Nanobody variants against a Ferrovibrio host attachment protein

The target is host attachment protein from Ferrovibrio: MAIPLPSPTWILVADASQARVFELRSLAGPLAAVPDFTMTAEDTHGFSRDLKSDRPGRAFASSDNRRAAVEPRHDPHQLAKDRFAEAIAERLNHACGEKRFVQLVVIAPPRLLGALRQDFAAAVRDIIAVEINKDLVKANQADILDHVKTALAPAG

The starting nanobody, numbered sequentially along its chain, is: EVQLVESGGGLVQPGGSLRLSCAASGFTFSDYHMSWVRQAPGKGLEWIGRILRSGTTDYNPSLKSLVTISRDNSKNTLYLQMNSLRAEDTATYYCARHGNERREGDITYYYYIDYWGQGTTVTVSS

Modelled complex:
């Protein structure tokens, strides 16, 4: 007996550069874009000053021997990805608080998935039905729906 | 062995109320999220709502004003209270247990049903 779809279900499709959200009310479809949730990482690049910051409060004097090992901690590209994930999560946390969806499907590559899970509120994490570890940002809606249907209605 | 047994169905008049029960056995009931699902004659399955192990509930928005889901962990029992019933609420009502988190390849599943009850039939008719 196939499980019915909690309705509405939202589908976040994101990678490090873009995010889109769709609404699904039936596994037969159609997907409906949620246009106020189309986002790009370029929209968050306005914080590039923060990526170049001197890092707060730590002793950075050249005499501090930690200079040899600090590069991964200050990676501007990773900081930008973390900020994009935070922006996505904040938008979805707010929409969840407004009860705009009762279930979430997350489709994203592994690093973004990890960051999103850290930034989602508990209320959002509790209603994630499936995480699909793929970059489908450029896929058409029929392909996205096929992935979602397979994941939400596995054999048996 | 896991068992889910629904009861409390029957004939009810329009505008009436009914409480369904689901007796659970063979597992630690308090550790699992649970759902109610219904199927009207000749129709597909319709999700009614779920109750998390924490007691937090989520409902199908179209049914939210009609139903209340609760659980009594000391009695291993799940409940569905239905009010202001109409003919379109005629259906078989199923109790369902959610499975644990499961990962297969690129997919992590948090929402799926691993056990279903046999269902109890509710008929709303004059």
């Amino acid at each position: 007996m196939a499980i019915p779809l909690p309705s509405p279900t939202w589908i976040l499709v994101a990678d490090a550069s873009q995010a889109r959200v769709f609404e699904l009310r039936s596994l037969a479809g159609p997907l409906a874009a949620v246009p106020d949730f189309t986002m790009t990482a370029e929209d968050t690049h306005g914080f590039s000053r923060d990526l170049k910051s001197d890092r707060p409060g730590r002793a950075f004097a050249s005499s501090d021997n930690r200079r040899a090992a600090v590069e991964p901690r200050h990676d501007p590209h990773q900081l930008a990805k973390d900020r994009f994930a935070e922006a996505i999560a904040e938008r979805l946390n707010h929409a969840c608080g407004e009860k705009r969806f009762v279930q979430l499907v997350v489709i994203a590559p592994p690093r973004l998935l990890g960051a999103l899970r850290q930034d989602f509120a508990a209320a959002v994490r509790d209603i994630i039905a499936v995480e699909i570890n793929k970059d489908l940002v450029k896929a058409n809606q029929a392909d996205i729906l096929d992935h979602v249907k397979t994941a939400l209605a596995p054999a048996g | 062995e896991v068992q889910l047994v629904e009861s409390g169905g029957g004939l009810v008049q329009p505008g009436g109320s009914l409480r369904l029960s689901c007796a659970a056995s063979g597992f630690t009931f308090s550790d699992y999220h649970m759902s109610w699902v219904r199927q009207a004659p000749g129709k597909g399955l319709e999700w009614i709502g779920r109750i998390l192990r924490s007691g937090t509930t989520d409902y199908n928005p179209s049914l939210k004003s009609l139903v209340t889901i609760s659980r009594d962990n000391s009695k291993n029992t799940l409940y569905l209270q239905m009010n202001s019933l109409r003919a379109e609420d005629t259906a078989t009502y199923y109790c369902a247990r959610h499975g644990n988190e499961r990962r297969e390849g690129d997919i992590t599943y948090y929402y799926y049903i691993d056990y279903w009850g046999q269902g109890t039939t509710v008929t709303v008719s004059s």

All structures and binding effects here are computed predictions, not experimental measurements.

The first variant changes Arg102 to Trp and Tyr111 to Val, both in CDR3. Arg102 has no lasting target contact, while Tyr111 lies against target Ile3, Pro6, Gln103 and Ala129, pairing backbones with the last. The combination is predicted to diminish binding greatly. No reliable complex emerges; valine may be too short for this site, though either mutation could be responsible.

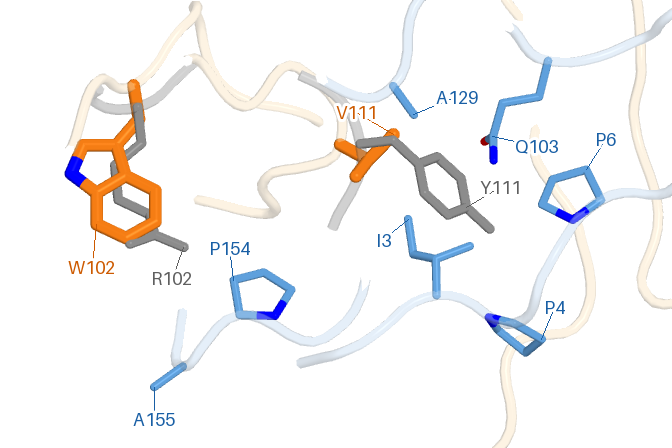
Arg102 to Trp and Tyr111 to Val near target Pro6, Ala129 and Ala155, with old side chains gray, new ones orange and target residues blue. Dashes in these pictures mark polar contacts in a single prediction; the text follows the consensus of the predictions, so the two can differ.

Tyr111 to Phe removes only the hydroxyl from that same ring. Predicted binding is essentially unchanged, and the starting sequence remains the working design. Phenylalanine keeps the backbone bond and settles along target Asp126 to Ala129, suggesting that the hydroxyl is dispensable.

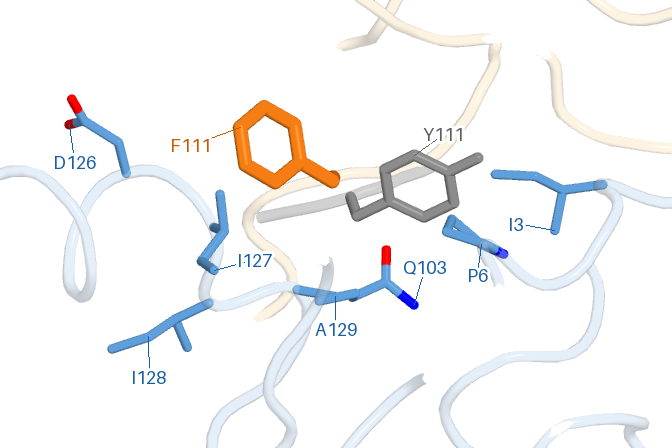
Tyr111 to Phe, with target Pro6, Gln103 and Asp126 to Ala129.

Next, Asp58 to Asn in CDR2 accompanies Tyr110 to Ser in CDR3. Asp58 grazes target Ile127; Tyr110 covers target Ile128, Ala129 and Glu131, hydrogen bonding to the latter two. This better predicted binder becomes the working design. Ser110 retains the backbone bond to Ala129, Asn58 still grazes Ile127, and binder Tyr111 gains a hydrogen bond to the backbone of target Asp126. Removing a negative charge near this acidic residue may help, but neither mutation is tested alone.

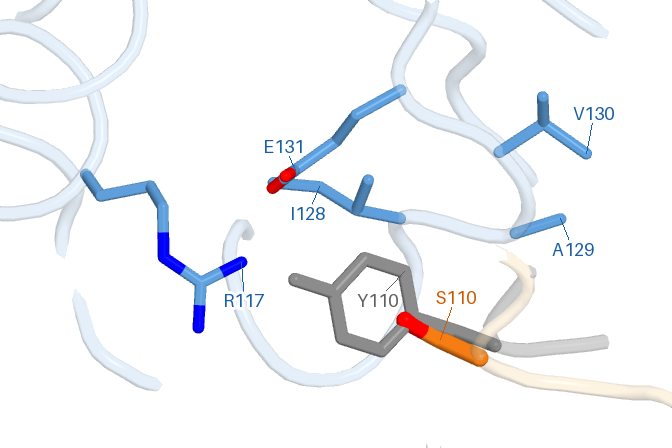
Tyr110 to Ser beside target Ile128, Ala129 and Glu131.

Ser35 to Tyr in CDR1 is paired with Arg50 to Lys in CDR2. The serine has no regular target partner, and the arginine brushes target Pro6, Gln103 and Asp126. The result is a far poorer predicted binder. It has no dependable placement, so contacts offer no explanation.

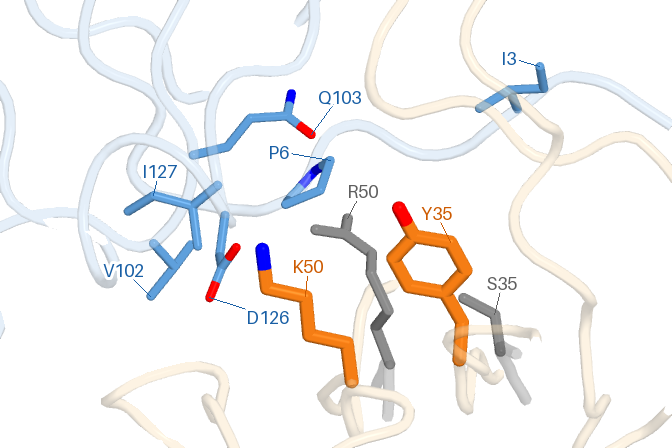
Ser35 to Tyr and Arg50 to Lys, with target Pro6, Gln103 and Asp126.

Leu52 to Tyr and Asp106 to Thr alter a CDR2 leucine resting on target Asp126 and a CDR3 aspartate that pairs backbones with target Asn133 and touches Lys134. Together they are predicted to diminish binding sharply. The bound arrangement is uncertain, leaving the cause unresolved.

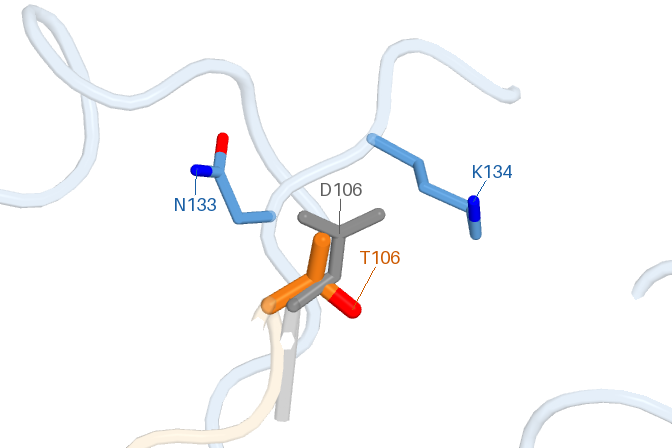
Asp106 to Thr beside target Asn133 and Lys134.

Arg50 to Gln and Asn58 to Trp replace two residues in glancing contact with target Asp126 and Ile127, respectively. Predicted binding stays about level, and neither mutation is kept. Trp58 reaches target Cys96, Lys99, Val102 and Ile127, but binder Tyr111 loses Asp126 and Ile127, so gains and losses may cancel.

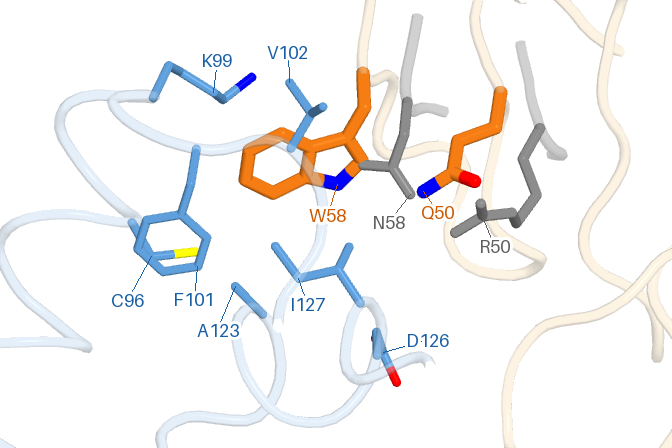
Arg50 to Gln and Asn58 to Trp near target Cys96, Lys99, Val102 and Ile127.

Asp106 to His comes with Tyr111 to Glu. The aspartate adjoins target Asn133 and Lys134, and the tyrosine spans target Asp126 to Ala129. This variant is a much poorer predicted binder. No trustworthy complex is obtained; a carboxylate plausibly suits neither the target's isoleucines nor its Asp126, although His106 may contribute.

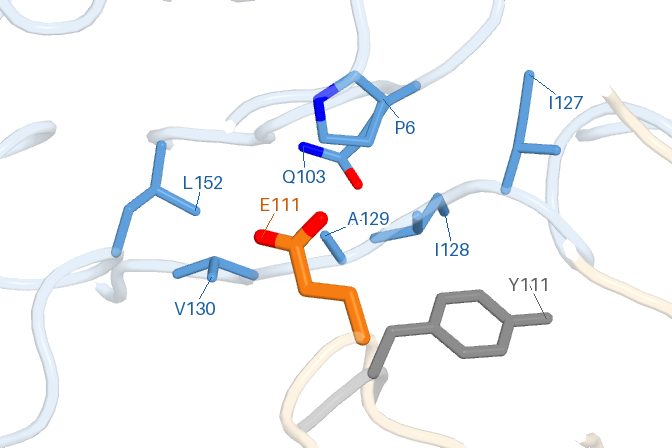
Tyr111 to Glu, overlaid on the earlier design's pose, with target Ile127, Ile128 and Ala129.

At the same two positions, with the same contacts at stake, another variant takes Asp106 to Gln and Tyr111 to Met. It is predicted to boost binding and becomes the working design. The nanobody shifts, with Gln106 bonded to the backbone of target Asn133 and Met111 to that of Ala129, while binder Arg50 gains a hydrogen bond to target Gln103. Flexible, nonpolar methionine may accommodate the shift, but the credit belongs to the pair.

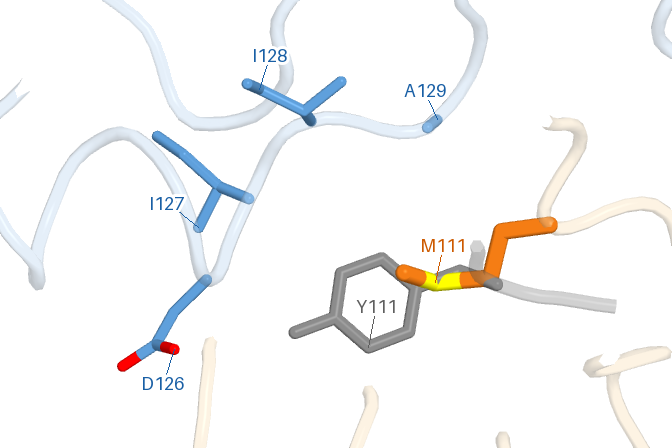
Tyr111 to Met alongside target Asp126 to Ala129.

Leu52 to Tyr, now alone, replaces the leucine against target Asp126. It is predicted to diminish binding substantially. Tyrosine bonds to the Asp126 backbone and reaches Ile127, yet binder Ile107 and Tyr112 lose target Thr150 and Leu152. The larger ring may gain local contacts at the expense of CDR3's fit.

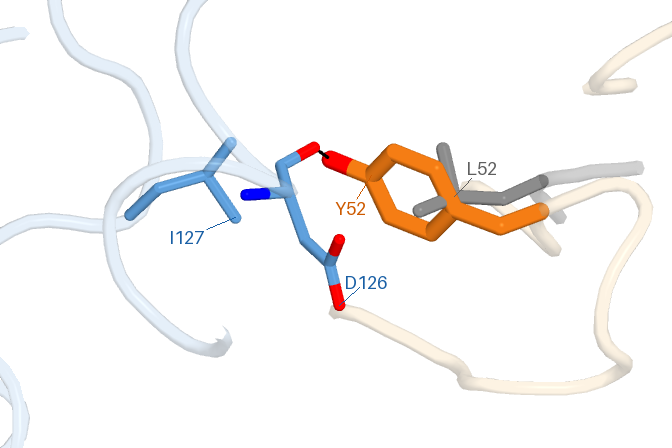
Leu52 to Tyr beside target Asp126 and Ile127.

Ile107 to Tyr and Met111 to Phe change the residue touching target Thr150 and Ala151 and the one paired with target Ala129. A far poorer predicted binder results. In a shifted complex, Tyr107 only skims target Val130 and Glu131, and Phe111 meets Ala129 and Leu152 without the backbone bond. The added bulk may displace the loop.

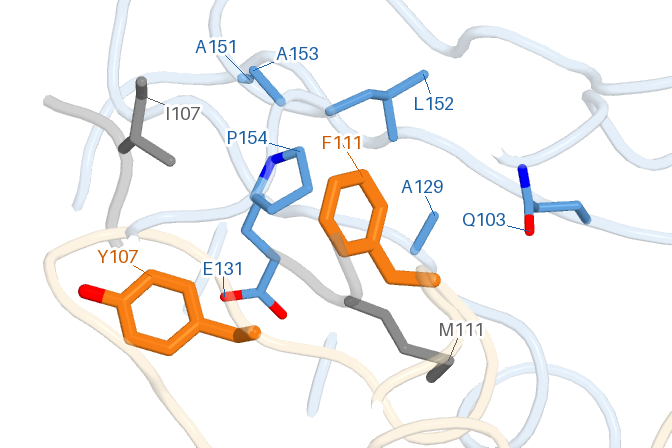
Ile107 to Tyr and Met111 to Phe, with target Ala129, Glu131, Ala151 and Leu152.

Tyr109 to Phe is combined with Ser110 to Leu. Tyr109 lies along target Ile128, Ala129 and Glu131, pairing backbones with Glu131, while Ser110 bonds to the backbone of target Ala151. The mutations are predicted to diminish binding severely. The nanobody moves and both bonds disappear, leaving Phe109 on target Asp126 and Leu110 scarcely reaching Ala129. Losing one or both hydroxyls may unsettle the loop.

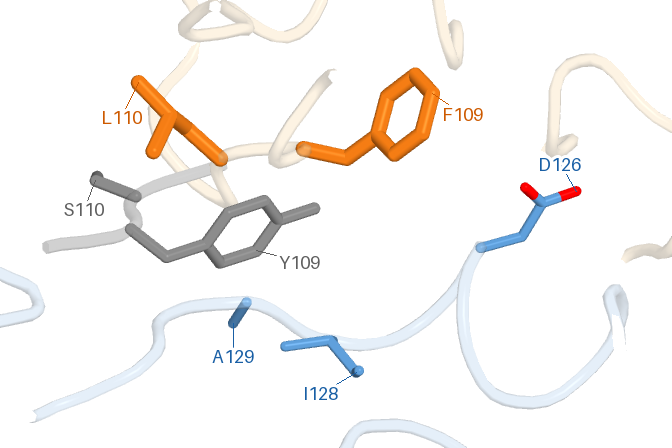
Tyr109 to Phe and Ser110 to Leu near target Asp126, Ile128 and Ala129, with the old binder overlaid on the new pose.

Gln106 to Asp and Tyr109 to His affect the residues that pair backbones with target Asn133 and Glu131. This is a considerably poorer predicted binder. Both backbone bonds survive and Asp106 forms a salt bridge with target Lys134, but His109 lacks tyrosine's packing against target Ile128 and Ala129. Its more polar ring may suit that surface badly.

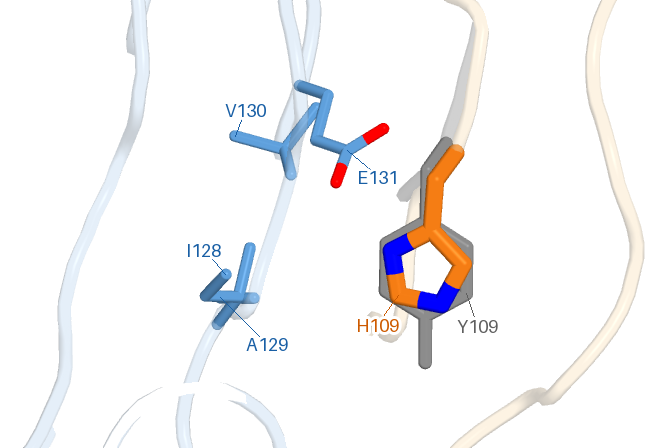
Tyr109 to His alongside target Ile128 to Glu131.

Gln106 to Asp with Tyr109 to Val starts from those same contacts. The pair is predicted to boost binding and is carried forward. Asp106 stays paired with target Asn133, Val109 lightly touches target Ala129, Val130 and Ala151, and binder Arg102 gains target Ala155. Only position 109 differs from the preceding variant, so valine is favored over histidine, perhaps because it is compact and nonpolar.

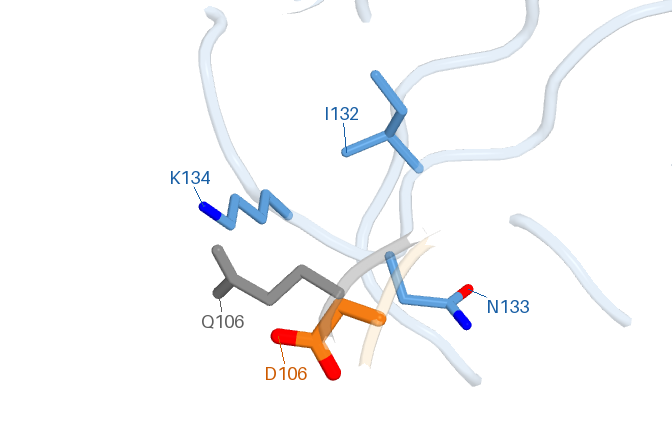
Gln106 to Asp beside target Ile132, Asn133 and Lys134.

Met111 to Phe, on its own, replaces a residue whose packing and backbone bond both involve target Ala129. The variant is a better predicted binder and becomes the working design. The backbone bond goes, but the ring spreads across target Asp126 to Ala129, and this broader packing probably explains the gain. That points to Tyr107 as the liability when the two were combined, although the surrounding sequence differed.

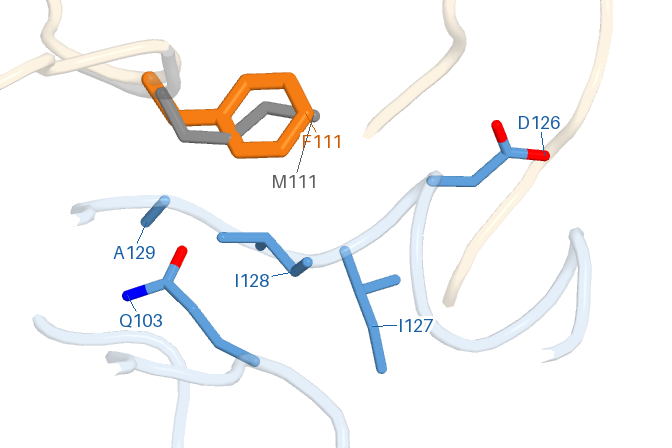
Met111 to Phe, with target Gln103 and Asp126 to Ala129.

Thr108 to Arg and Val109 to Gly change a backbone partner of target Glu131 and a side chain resting on target Ala151. They are predicted to diminish binding markedly. The complex rearranges, Arg108 loses the pairing and approaches target Arg117, and Gly109 makes little contact. Charge repulsion and a floppier loop are both plausible causes.

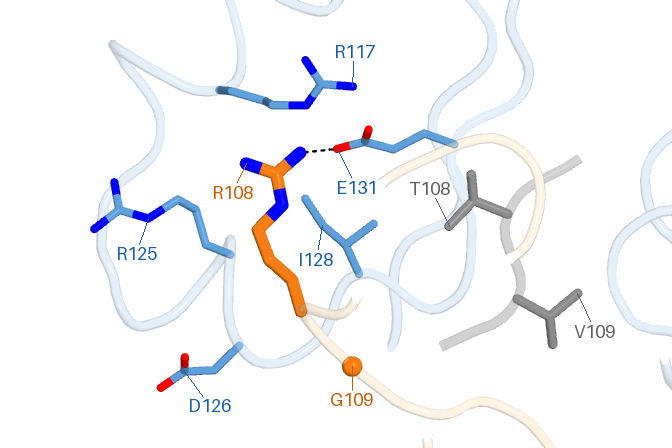
Thr108 to Arg and Val109 to Gly near target Arg117 and Glu131, with the old binder overlaid on the new pose.

Leu52 to Asp and Thr108 to Asp replace the residues meeting target Asp126 and Glu131, respectively. The outcome is a much poorer predicted binder. Asp52 loses steady contact, while Asp108 keeps its backbone bond but sits close to the charge of Glu131. Placing acids opposite acids is the likely cost.

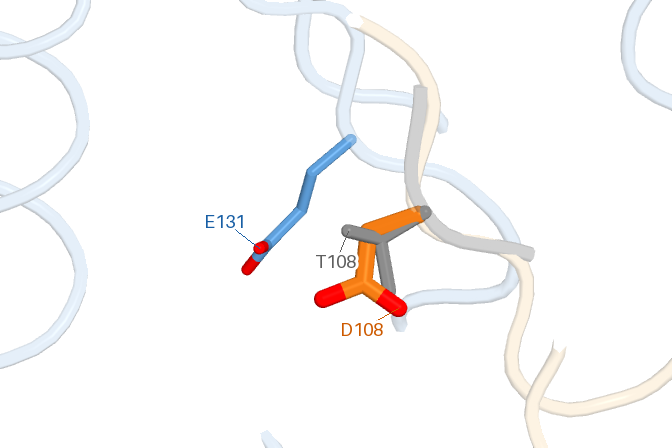
Thr108 to Asp beside target Glu131.

The best design overall, a far better predicted binder than the start, carries Asp58 to Asn, Tyr109 to Val, Tyr110 to Ser and Tyr111 to Phe: EVQLVESGGGLVQPGGSLRLSCAASGFTFSDYHMSWVRQAPGKGLEWIGRILRSGTTNYNPSLKSLVTISRDNSKNTLYLQMNSLRAEDTATYYCARHGNERREGDITVSFYIDYWGQGTTVTVSS

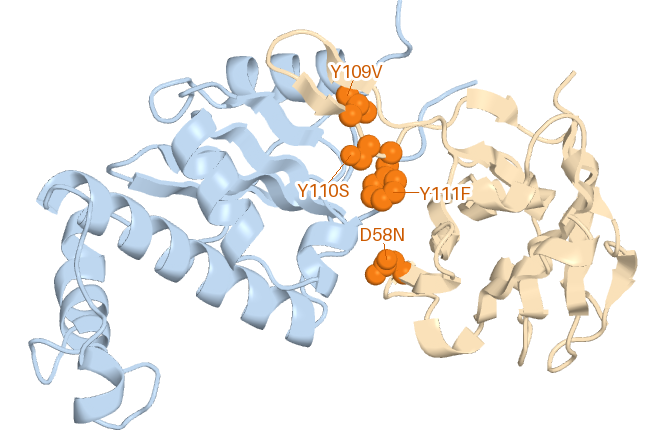
The final complex, with the target pale blue, the binder pale orange and side chains that differ from the start as orange spheres.

The predictions favor a CDR3 that runs along the target's strand, with binder Asp106, Thr108 and Ser110 pairing backbones with target Asn133, Glu131 and Ala129. Around that pairing, they favor phenylalanine at binder position 111, aliphatic residues at 107 and 109, and small, neutral, polar ones at 108 and 110. In CDR2, the favored design keeps Leu52 on target Asp126, neutral Asn58 on target Ile127 and Arg50 bonded to target Gln103. The nonpolar framework residues Val37, Leu45, Trp47 and Trp116, never varied here, cover the target's N-terminal segment.

The predictions disfavor tyrosine at binder position 52 and histidine at 109. With less certainty, because the mutations came in pairs, they also argue against charge at 108, acids at 52 or 111, tyrosine at 107 and glycine at 109. Extra local contacts seem to offer little when they disturb how CDR3 sits.